Researcher: The target is a bacterial protein containing the C-terminal domain of DnaA, the chromosomal replication initiator. The site is a mostly helical surface, and the binder is an antibody Fv.

Target sequence: MSIDQVLSAVSEHTGVSVDRIIGKRRDQATAEARRIAMYMLREDAHLTSTRVGQAIGGKDHSTVLYAQKRFEQLMEIDSSKRDHLAAIRNILTRSRRVPTQAH

Starting design: VH: EVQLLESGGGLVQPGGSLRLSCGASGFTFSKYTMSWVRQAPQKGLEWVSGISAEKDFTNYADSVKGRFTISRDNSRNTVYLQMNSLRAEDTAIYYCAKASSEGDYPRIPNSLDPWGQGTLVTVSS VL: DIVMTQSPDSLAVSLGERATINCKSSQSLQDPDDGYNDLAWYQQKPGQPPKVLISWASKRASGVPDRFSGSGSGTDFTLTINSLQAEDVAVYFCQQYRSVHITFGQGTRLEIK

Backbone model:
Amino acid sequence: MSIDQVLSAVSEHTGVSVDRIIGKRRDQATAEARRIAMYMLREDAHLTSTRVGQAIGGKDHSTVLYAQKRFEQLMEIDSSKRDHLAAIRNILTRSRRVPTQAH
Amino acid sequence: EVQLLESGGGLVQPGGSLRLSCGASGFTFSKYTMSWVRQAPQKGLEWVSGISAEKDFTNYADSVKGRFTISRDNSRNTVYLQMNSLRAEDTAIYYCAKASSEGDYPRIPNSLDPWGQGTLVTVSS
Amino acid sequence: DIVMTQSPDSLAVSLGERATINCKSSQSLQDPDDGYNDLAWYQQKPGQPPKVLISWASKRASGVPDRFSGSGSGTDFTLTINSLQAEDVAVYFCQQYRSVHITFGQGTRLEIK
């Protein structure tokens, strides 16, 4: 799963452009989309926190780790966070064909 | 039911040492950050120390840093507080508390639920 | 450290009436990216440890009666007890968890008038 695939799926679901997701705008809609993207690049794309930071506006790795853990906390208390994540994962499944690695 | 039980409190002279223990049950202990919070008699609450689920991160209030050491034994479901160089101002009830939710990364603070019953530490000549 | 200041230090309220406790922080507790406020309220009855009532400024903990509610944002927060019951006699604390060095308010003693 590539960086571009995750960013495109987050952008489609949230309506926030990829340029805004990787940029420096801090309005709530852009900030939420950016945190979802950071979380998914860590959890779904298995990137290091340093690599995610490079992909998302040159953020420090500690900012990425905080965003990942903050989103996890909020998923425990706010079902809309879980719903966003599920919807974006469905987009990734429908929108892109990535060869499944054999086990 | 989640249960936390502190022990090891007592009377000690200034400059002395004590080791507090907190036994835990009713949850997957190894998945939760654990904290110590103290309350001086008839006073407010002061966070003392915390330790991550994976034991790789510890943090301390400035007032105890260098004197207190938090540790945990996940096989015994126990968190410890080693208190050295005790001072009169360390006199308090010491509570063990569980972070309200699981956390894989140790630096995300949270509310505390539940708390143990506390153990009294008295530092007096 | 983030300083938490409660008001009043004590209050007396008649049974069945509303009690209101305020908490002010020296810094915003609101995460600018998700809008959640990292604020909890605790009840401590005599001889007992604190018990969480509210987290995230307004989310009641499991088993906490509906008469307890939390509100506020940024630096100003309120715990409200609608229709006070005898068992609500306690000291109430606010707590921030925005900083890794968590801090508590000084406490508010609630009594029956």

Modeller: All the structures and shifts in binding here come from computation, with no measurement behind them. Binder residues are marked VH or VL, and numbering runs sequentially along each chain instead of following an antibody scheme.

Researcher: VL Asp38, in CDR-L1, forms a salt bridge with target Arg70. What does changing it to Tyr do?

Modeller: That is predicted to be severely damaging compared with the starting design. No reliable bound arrangement emerges. Losing the charge that pairs with the arginine, adding a bulky ring, or both could be responsible.

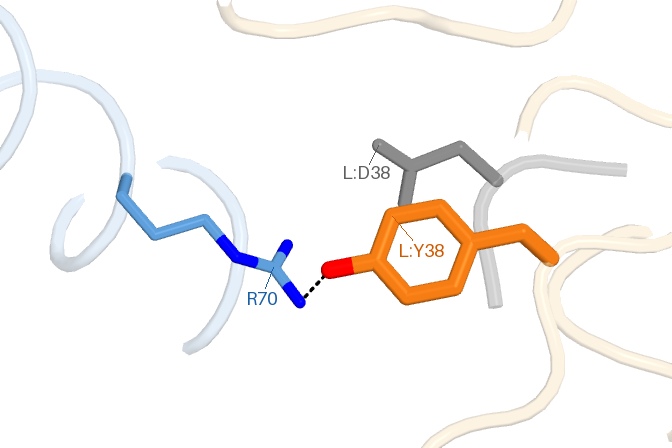
VL Asp38 to Tyr beside target Arg70, with the old side chain gray, the new one orange and target residues blue. Here and below, any dashes link polar atoms that lie close in one sampled model; the text goes by what most predictions agree on, which may be fewer bonds.

Researcher: In the same loop, VL Asp34 bridges to target Arg35 and Arg70 and rests against Leu74. What about Asp34 to Asn?

Modeller: The calculation strongly disfavors it and cannot place the antibody with confidence. Asparagine is nearly the same size as aspartate but neutral, which suggests that the negative charge matters between these arginines.

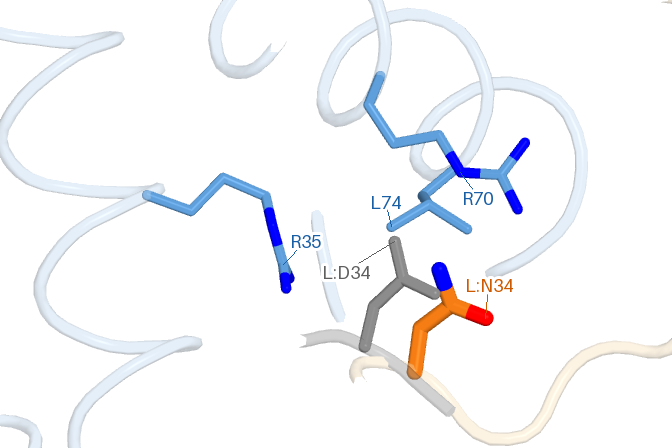
VL Asp34 to Asn with target Arg35, Arg70 and Leu74.

Researcher: One variant combines VH Ile108 to Val, VL Asp34 to Trp and VL Tyr36 to Asn. On the target, the isoleucine contacts Tyr66, Lys69 and Gln73, the aspartate pairs with the arginines, and the tyrosine lies against Leu74, Ile77 and Asp78, hydrogen-bonding to the last.

Modeller: Together they are predicted to diminish binding greatly, leaving no trustworthy structure. Removing the acid could be enough, given the asparagine result, but the effects cannot be separated.

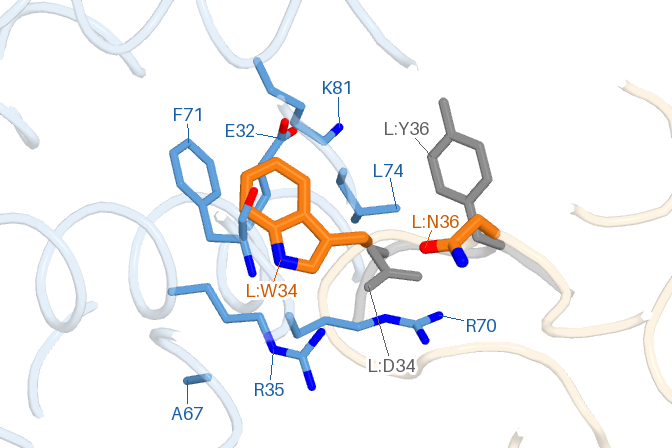
VL Asp34 to Trp and VL Tyr36 to Asn, overlaid on the earlier pose near target Arg35, Arg70 and Leu74.

Researcher: How about VL Gly35 to Ser, Tyr36 to Ser and Trp56 to Tyr? The glycine has no steady contact, the tyrosine covers target Leu74, Ile77 and Asp78, and the CDR-L2 tryptophan meets target Arg70, Gln73, Leu74 and Ile77.

Modeller: This set is heavily disfavored by the calculation, and its placement is uncertain. Smaller side chains may cover the hydrophobic patch poorly, or replacing glycine may distort the loop.

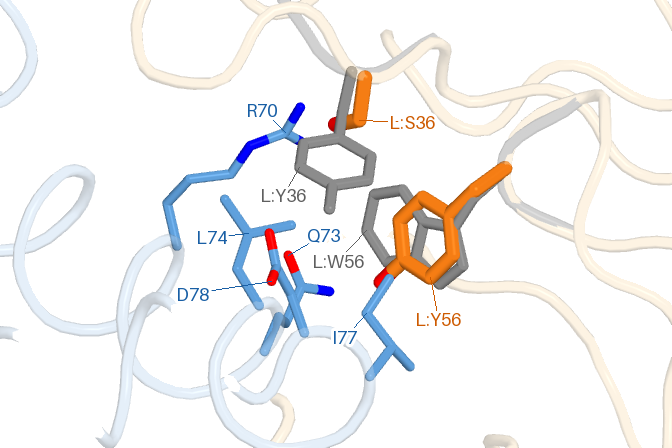
VL Trp56 to Tyr and VL Tyr36 to Ser, overlaid on the earlier pose with target Arg70, Gln73, Leu74, Ile77 and Asp78.

Researcher: In CDR-H3, take VH Glu102 to Leu, Asp104 to Tyr and Tyr105 to Arg. The glutamate grazes target Glu76, the aspartate grazes target Lys69, and the tyrosine packs against that lysine.

Modeller: The combination is predicted to be very damaging. VH Leu102 gains packing and a backbone hydrogen bond with target Glu76, and VH Tyr104 leans on target Lys69, which VH Arg105 hardly reaches. Removing acids and adding arginine near a positively charged surface may outweigh those gains.

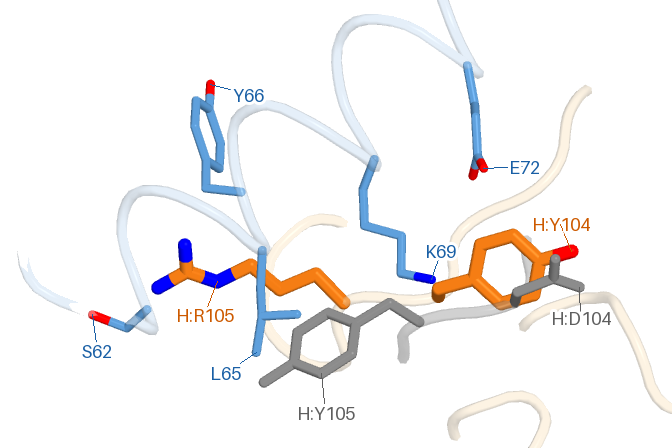
VH Tyr105 to Arg and VH Asp104 to Tyr near target Leu65, Tyr66, Lys69 and Glu72.

Researcher: And VH Glu102 to Asp, Tyr105 to Asn and Asn110 to Tyr? Beforehand, they respectively skim target Glu76, rest on Lys69 and brush Gln73.

Modeller: These are predicted to diminish binding, so the starting design remains the current lead. VH Asp102 makes a salt bridge and backbone hydrogen bond with target Lys69, but sits near the like-charged Glu76. VH Asn105 only brushes target Leu65 and Tyr66, VH Tyr110 has no stable contact, and VH Ser101 gains a hydrogen bond to target Gln73. Repulsion and lost aromatic packing perhaps cost more than the new bonds return.

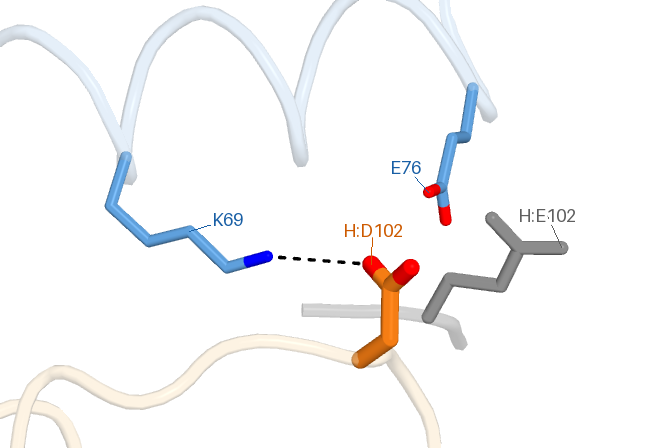
VH Glu102 to Asp with target Lys69 and Glu76.

Researcher: VL Pro32 makes only glancing contact with target Arg26. How does Pro32 to Asn fare?

Modeller: It is predicted to be advantageous, and this variant becomes the current lead. The asparagine has no persistent contact with the target, so contacts do not explain the gain. Releasing proline's backbone constraint might let CDR-L1 settle more comfortably.

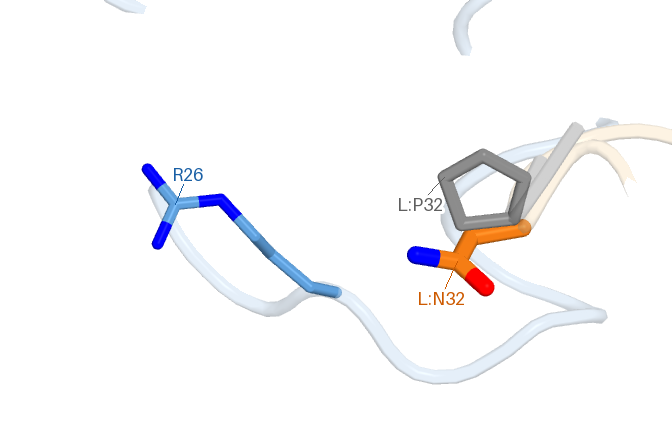
VL Pro32 to Asn with target Arg26.

Researcher: On that background come VH Asp104 to Asn, VH Ile108 to Tyr and VL Tyr36 to Asp. The aspartate now has no steady partner, the isoleucine contacts target Tyr66 and Lys69, and the tyrosine still engages target Leu74, Ile77 and Asp78.

Modeller: The calculation disfavors this by a wide margin and gives no dependable complex. An acid at VL position 36 would plausibly lose hydrophobic packing and repel target Asp78, although the VH changes may also contribute.

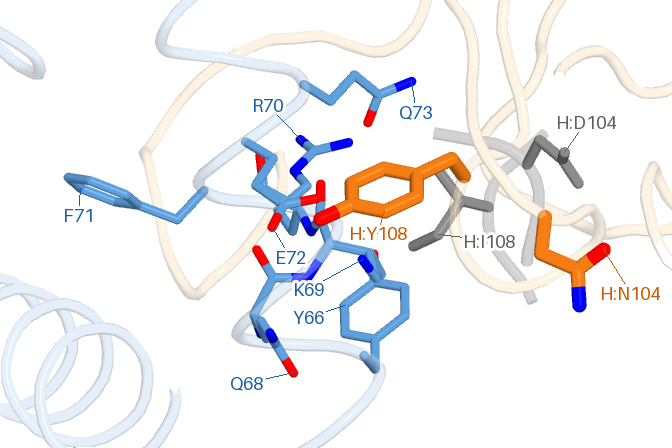
VH Ile108 to Tyr and VH Asp104 to Asn, overlaid on the earlier pose near target Tyr66, Lys69, Arg70 and Gln73.

Researcher: What of VL Asp33 to Trp, Asp34 to Gln and Gly35 to Leu? VL Asp33 contacts target Ala31 and forms a salt bridge with Arg35. VL Asp34 engages target Arg35, Arg70 and Leu74, while the glycine just reaches target Gln28.

Modeller: They are predicted to diminish binding sharply, with no well-defined docking. Stripping neighboring acids from a loop that faces arginines is a likely cause, though added bulk could matter too.

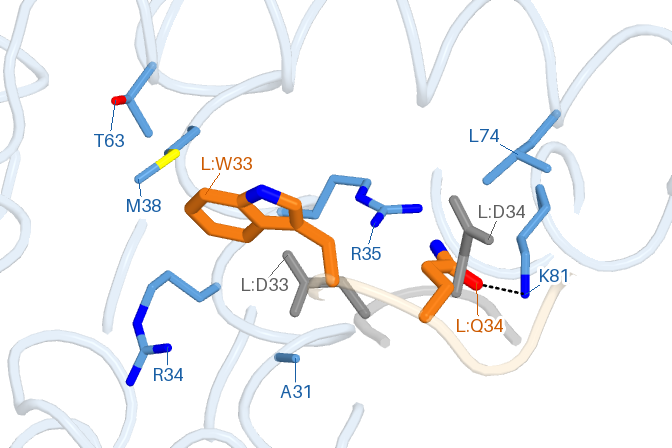
VL Asp33 to Trp and VL Asp34 to Gln near target Ala31, Arg34, Arg35 and Leu74.

Researcher: Consider VL Asp33 to Val alone, again replacing the residue that lies against target Ala31 and pairs with Arg35.

Modeller: This is predicted to boost binding, so it joins VL Asn32 in the current lead. Valine gives up the salt bridge, packs against target Ala31, Glu32 and Arg35, and makes a backbone hydrogen bond to target Gln28. A small nonpolar group may suit this spot because it covers the alanine without putting negative charge near the glutamate.

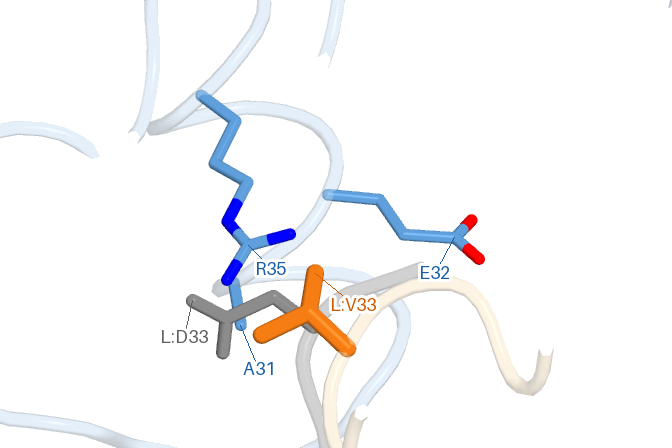
VL Asp33 to Val with target Ala31, Glu32 and Arg35.

Researcher: VH Ile108 sits against target Tyr66 and Lys69. What happens with Ile108 to Asp?

Modeller: The change is disfavored by the calculation. Aspartate still touches target Lys69, without forming a salt bridge, and the packing against Tyr66 is gone. The position seems to prefer a hydrocarbon side chain beside the aromatic ring, despite the positive charge nearby.

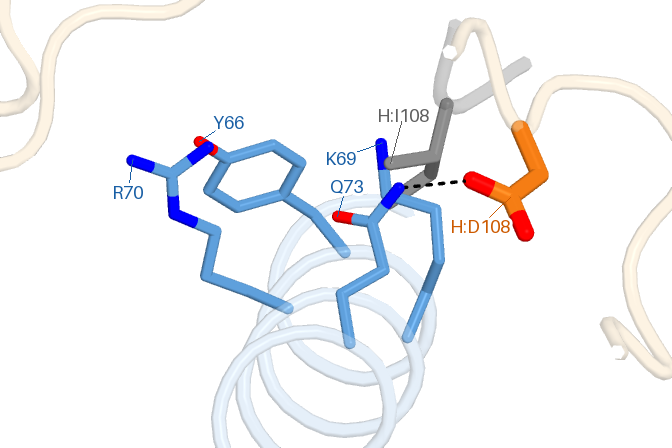
VH Ile108 to Asp with target Tyr66, Lys69, Arg70 and Gln73.

Researcher: VL Asp31 forms salt bridges with target Arg35 and Arg70, packs against the latter and hydrogen-bonds to target Tyr66. What about Asp31 to Tyr?

Modeller: It is predicted to be damaging. The ring rests on target Tyr66 and Arg70, but the salt bridges and hydrogen bond disappear. VL Asp34 gains packing against target Arg35, while VL Val33 loses its contacts with target Gln28 and Glu32, and VL Lys59 leaves target Ile77. Aromatic packing apparently cannot replace the acid's polar interactions.

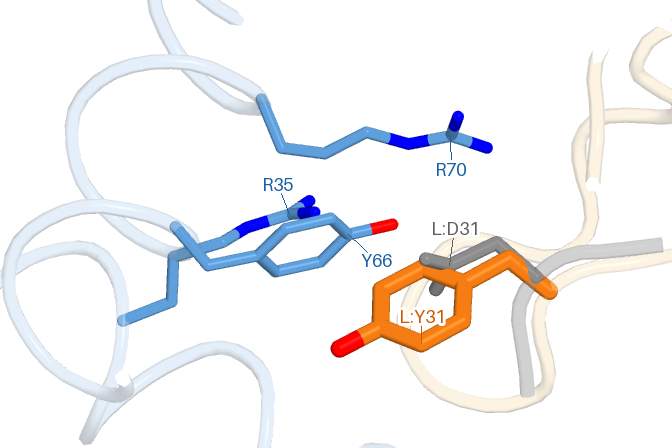
VL Asp31 to Tyr with target Arg35, Tyr66 and Arg70.

Researcher: Another variant has VH Ser101 to Gly, VH Ile108 to Leu and VL Asp31 to Glu. The serine skims target Glu76, the isoleucine meets target Tyr66 and Lys69, and the aspartate engages target Arg35, Tyr66 and Arg70.

Modeller: The calculation favors it, and all three changes enter the current lead. VH Gly101 still only skims target Glu76, while VH Leu108 contacts target Tyr66, Lys69, Arg70 and Gln73. VL Glu31 keeps the salt bridge to target Arg35 and the hydrogen bond to Tyr66, but now only packs against Arg70. VH Glu102 gains a backbone hydrogen bond to target Glu76, bringing like charges close. Leucine's broader packing may help, but no change is isolated, so none can take the credit.

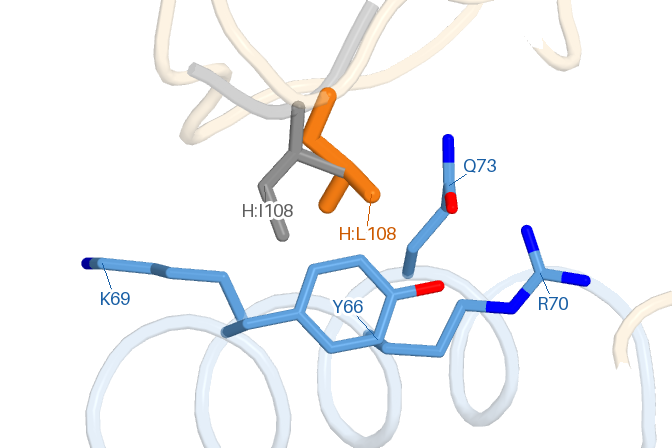
VH Ile108 to Leu with target Tyr66, Lys69, Arg70 and Gln73.

Researcher: VL Asp38 still pairs with target Arg70. How does Asp38 to Tyr behave in this setting?

Modeller: Once more it is predicted to be highly damaging, and the binding geometry is unresolved. The same result on both backgrounds suggests that a compact acid suits this place beside the arginine.

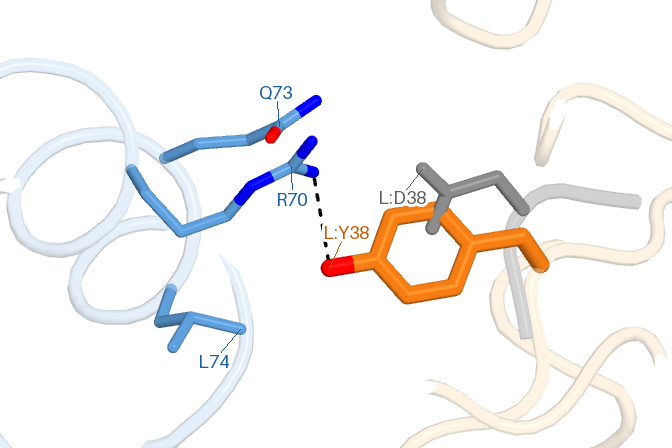
VL Asp38 to Tyr with target Arg70, Gln73 and Leu74.

Researcher: And VL Asp34 to Arg, where the aspartate bridges target Arg35 and Arg70 and touches Leu74?

Modeller: That is predicted to diminish binding drastically, and no credible complex results. A positive side chain would probably repel both arginines. Every replacement tried here removes the negative charge, which is the simplest shared explanation.

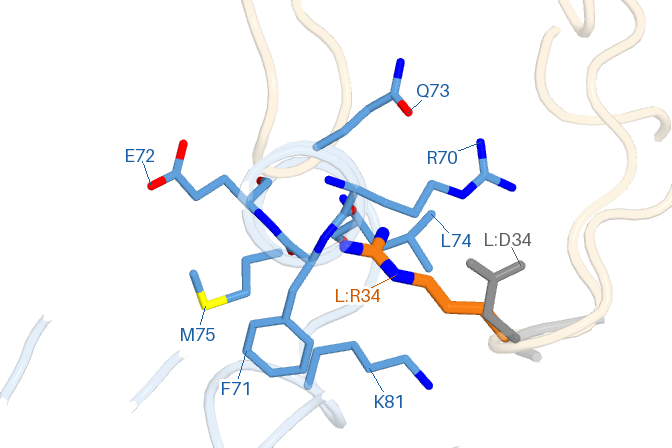
VL Asp34 to Arg, overlaid on the earlier pose near target Arg70, Phe71, Leu74 and Lys81.

Researcher: VL Val33 lies against target Ala31, Glu32 and Arg35. What does Val33 to Asp do?

Modeller: The reversal is strongly disfavored by the calculation, so valine stays. Aspartate touches target Ala31 and makes a salt bridge and backbone hydrogen bond with Arg35, but loses the packing against Glu32 and Arg35. As in the forward change, nonpolar packing appears to be worth more here than an ion pair.

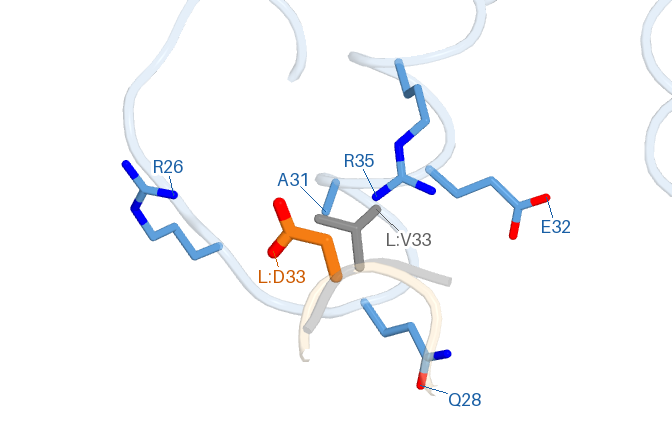
VL Val33 to Asp with target Arg26, Gln28, Ala31, Glu32 and Arg35.

Researcher: Which design comes out best overall?

Modeller: It is the one carrying VH Ser101 to Gly and Ile108 to Leu, with VL Asp31 to Glu, Pro32 to Asn and Asp33 to Val. The calculation favors it greatly over the start, and its interface is predicted with confidence.

Final design: VH: EVQLLESGGGLVQPGGSLRLSCGASGFTFSKYTMSWVRQAPQKGLEWVSGISAEKDFTNYADSVKGRFTISRDNSRNTVYLQMNSLRAEDTAIYYCAKASGEGDYPRLPNSLDPWGQGTLVTVSS VL: DIVMTQSPDSLAVSLGERATINCKSSQSLQENVDGYNDLAWYQQKPGQPPKVLISWASKRASGVPDRFSGSGSGTDFTLTINSLQAEDVAVYFCQQYRSVHITFGQGTRLEIK

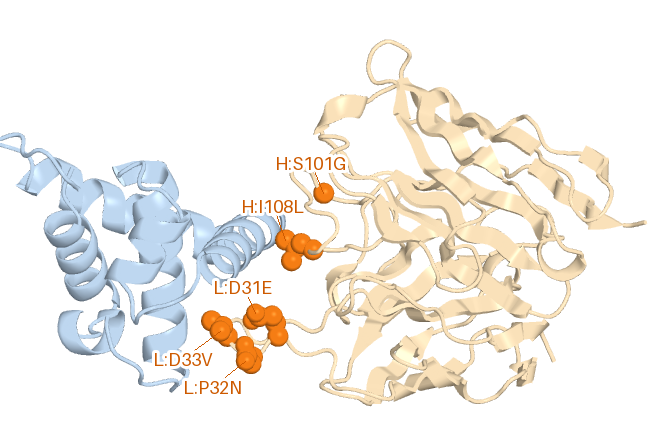
The whole final complex, with the target pale blue, the binder pale orange and side chains that differ from the start as orange spheres.

Researcher: What does this target want from a binder?

Modeller: The predictions favor CDR-L1 acids facing target Arg35 and Arg70: VL Asp34 between them, VL Asp38 beside Arg70, and Asp or Glu at VL position 31. They prefer nonpolar side chains alongside, with valine at VL position 33 against target Ala31, and leucine or isoleucine at VH position 108 against target Tyr66 and Lys69. At VL position 32, asparagine is preferred to proline.

VL Tyr36 and Trp56 cover target Leu74 and Ile77 and look worth keeping, although they are only ever replaced alongside other changes. The modelled interface also retains hydrogen bonds from the VH Pro109 backbone to target Gln73 and from VL Arg98 to target Tyr66. The predictions argue against removing the acids at VL positions 31, 34 and 38, and against putting aspartate at VL position 33 or VH position 108, even with a basic target residue within reach.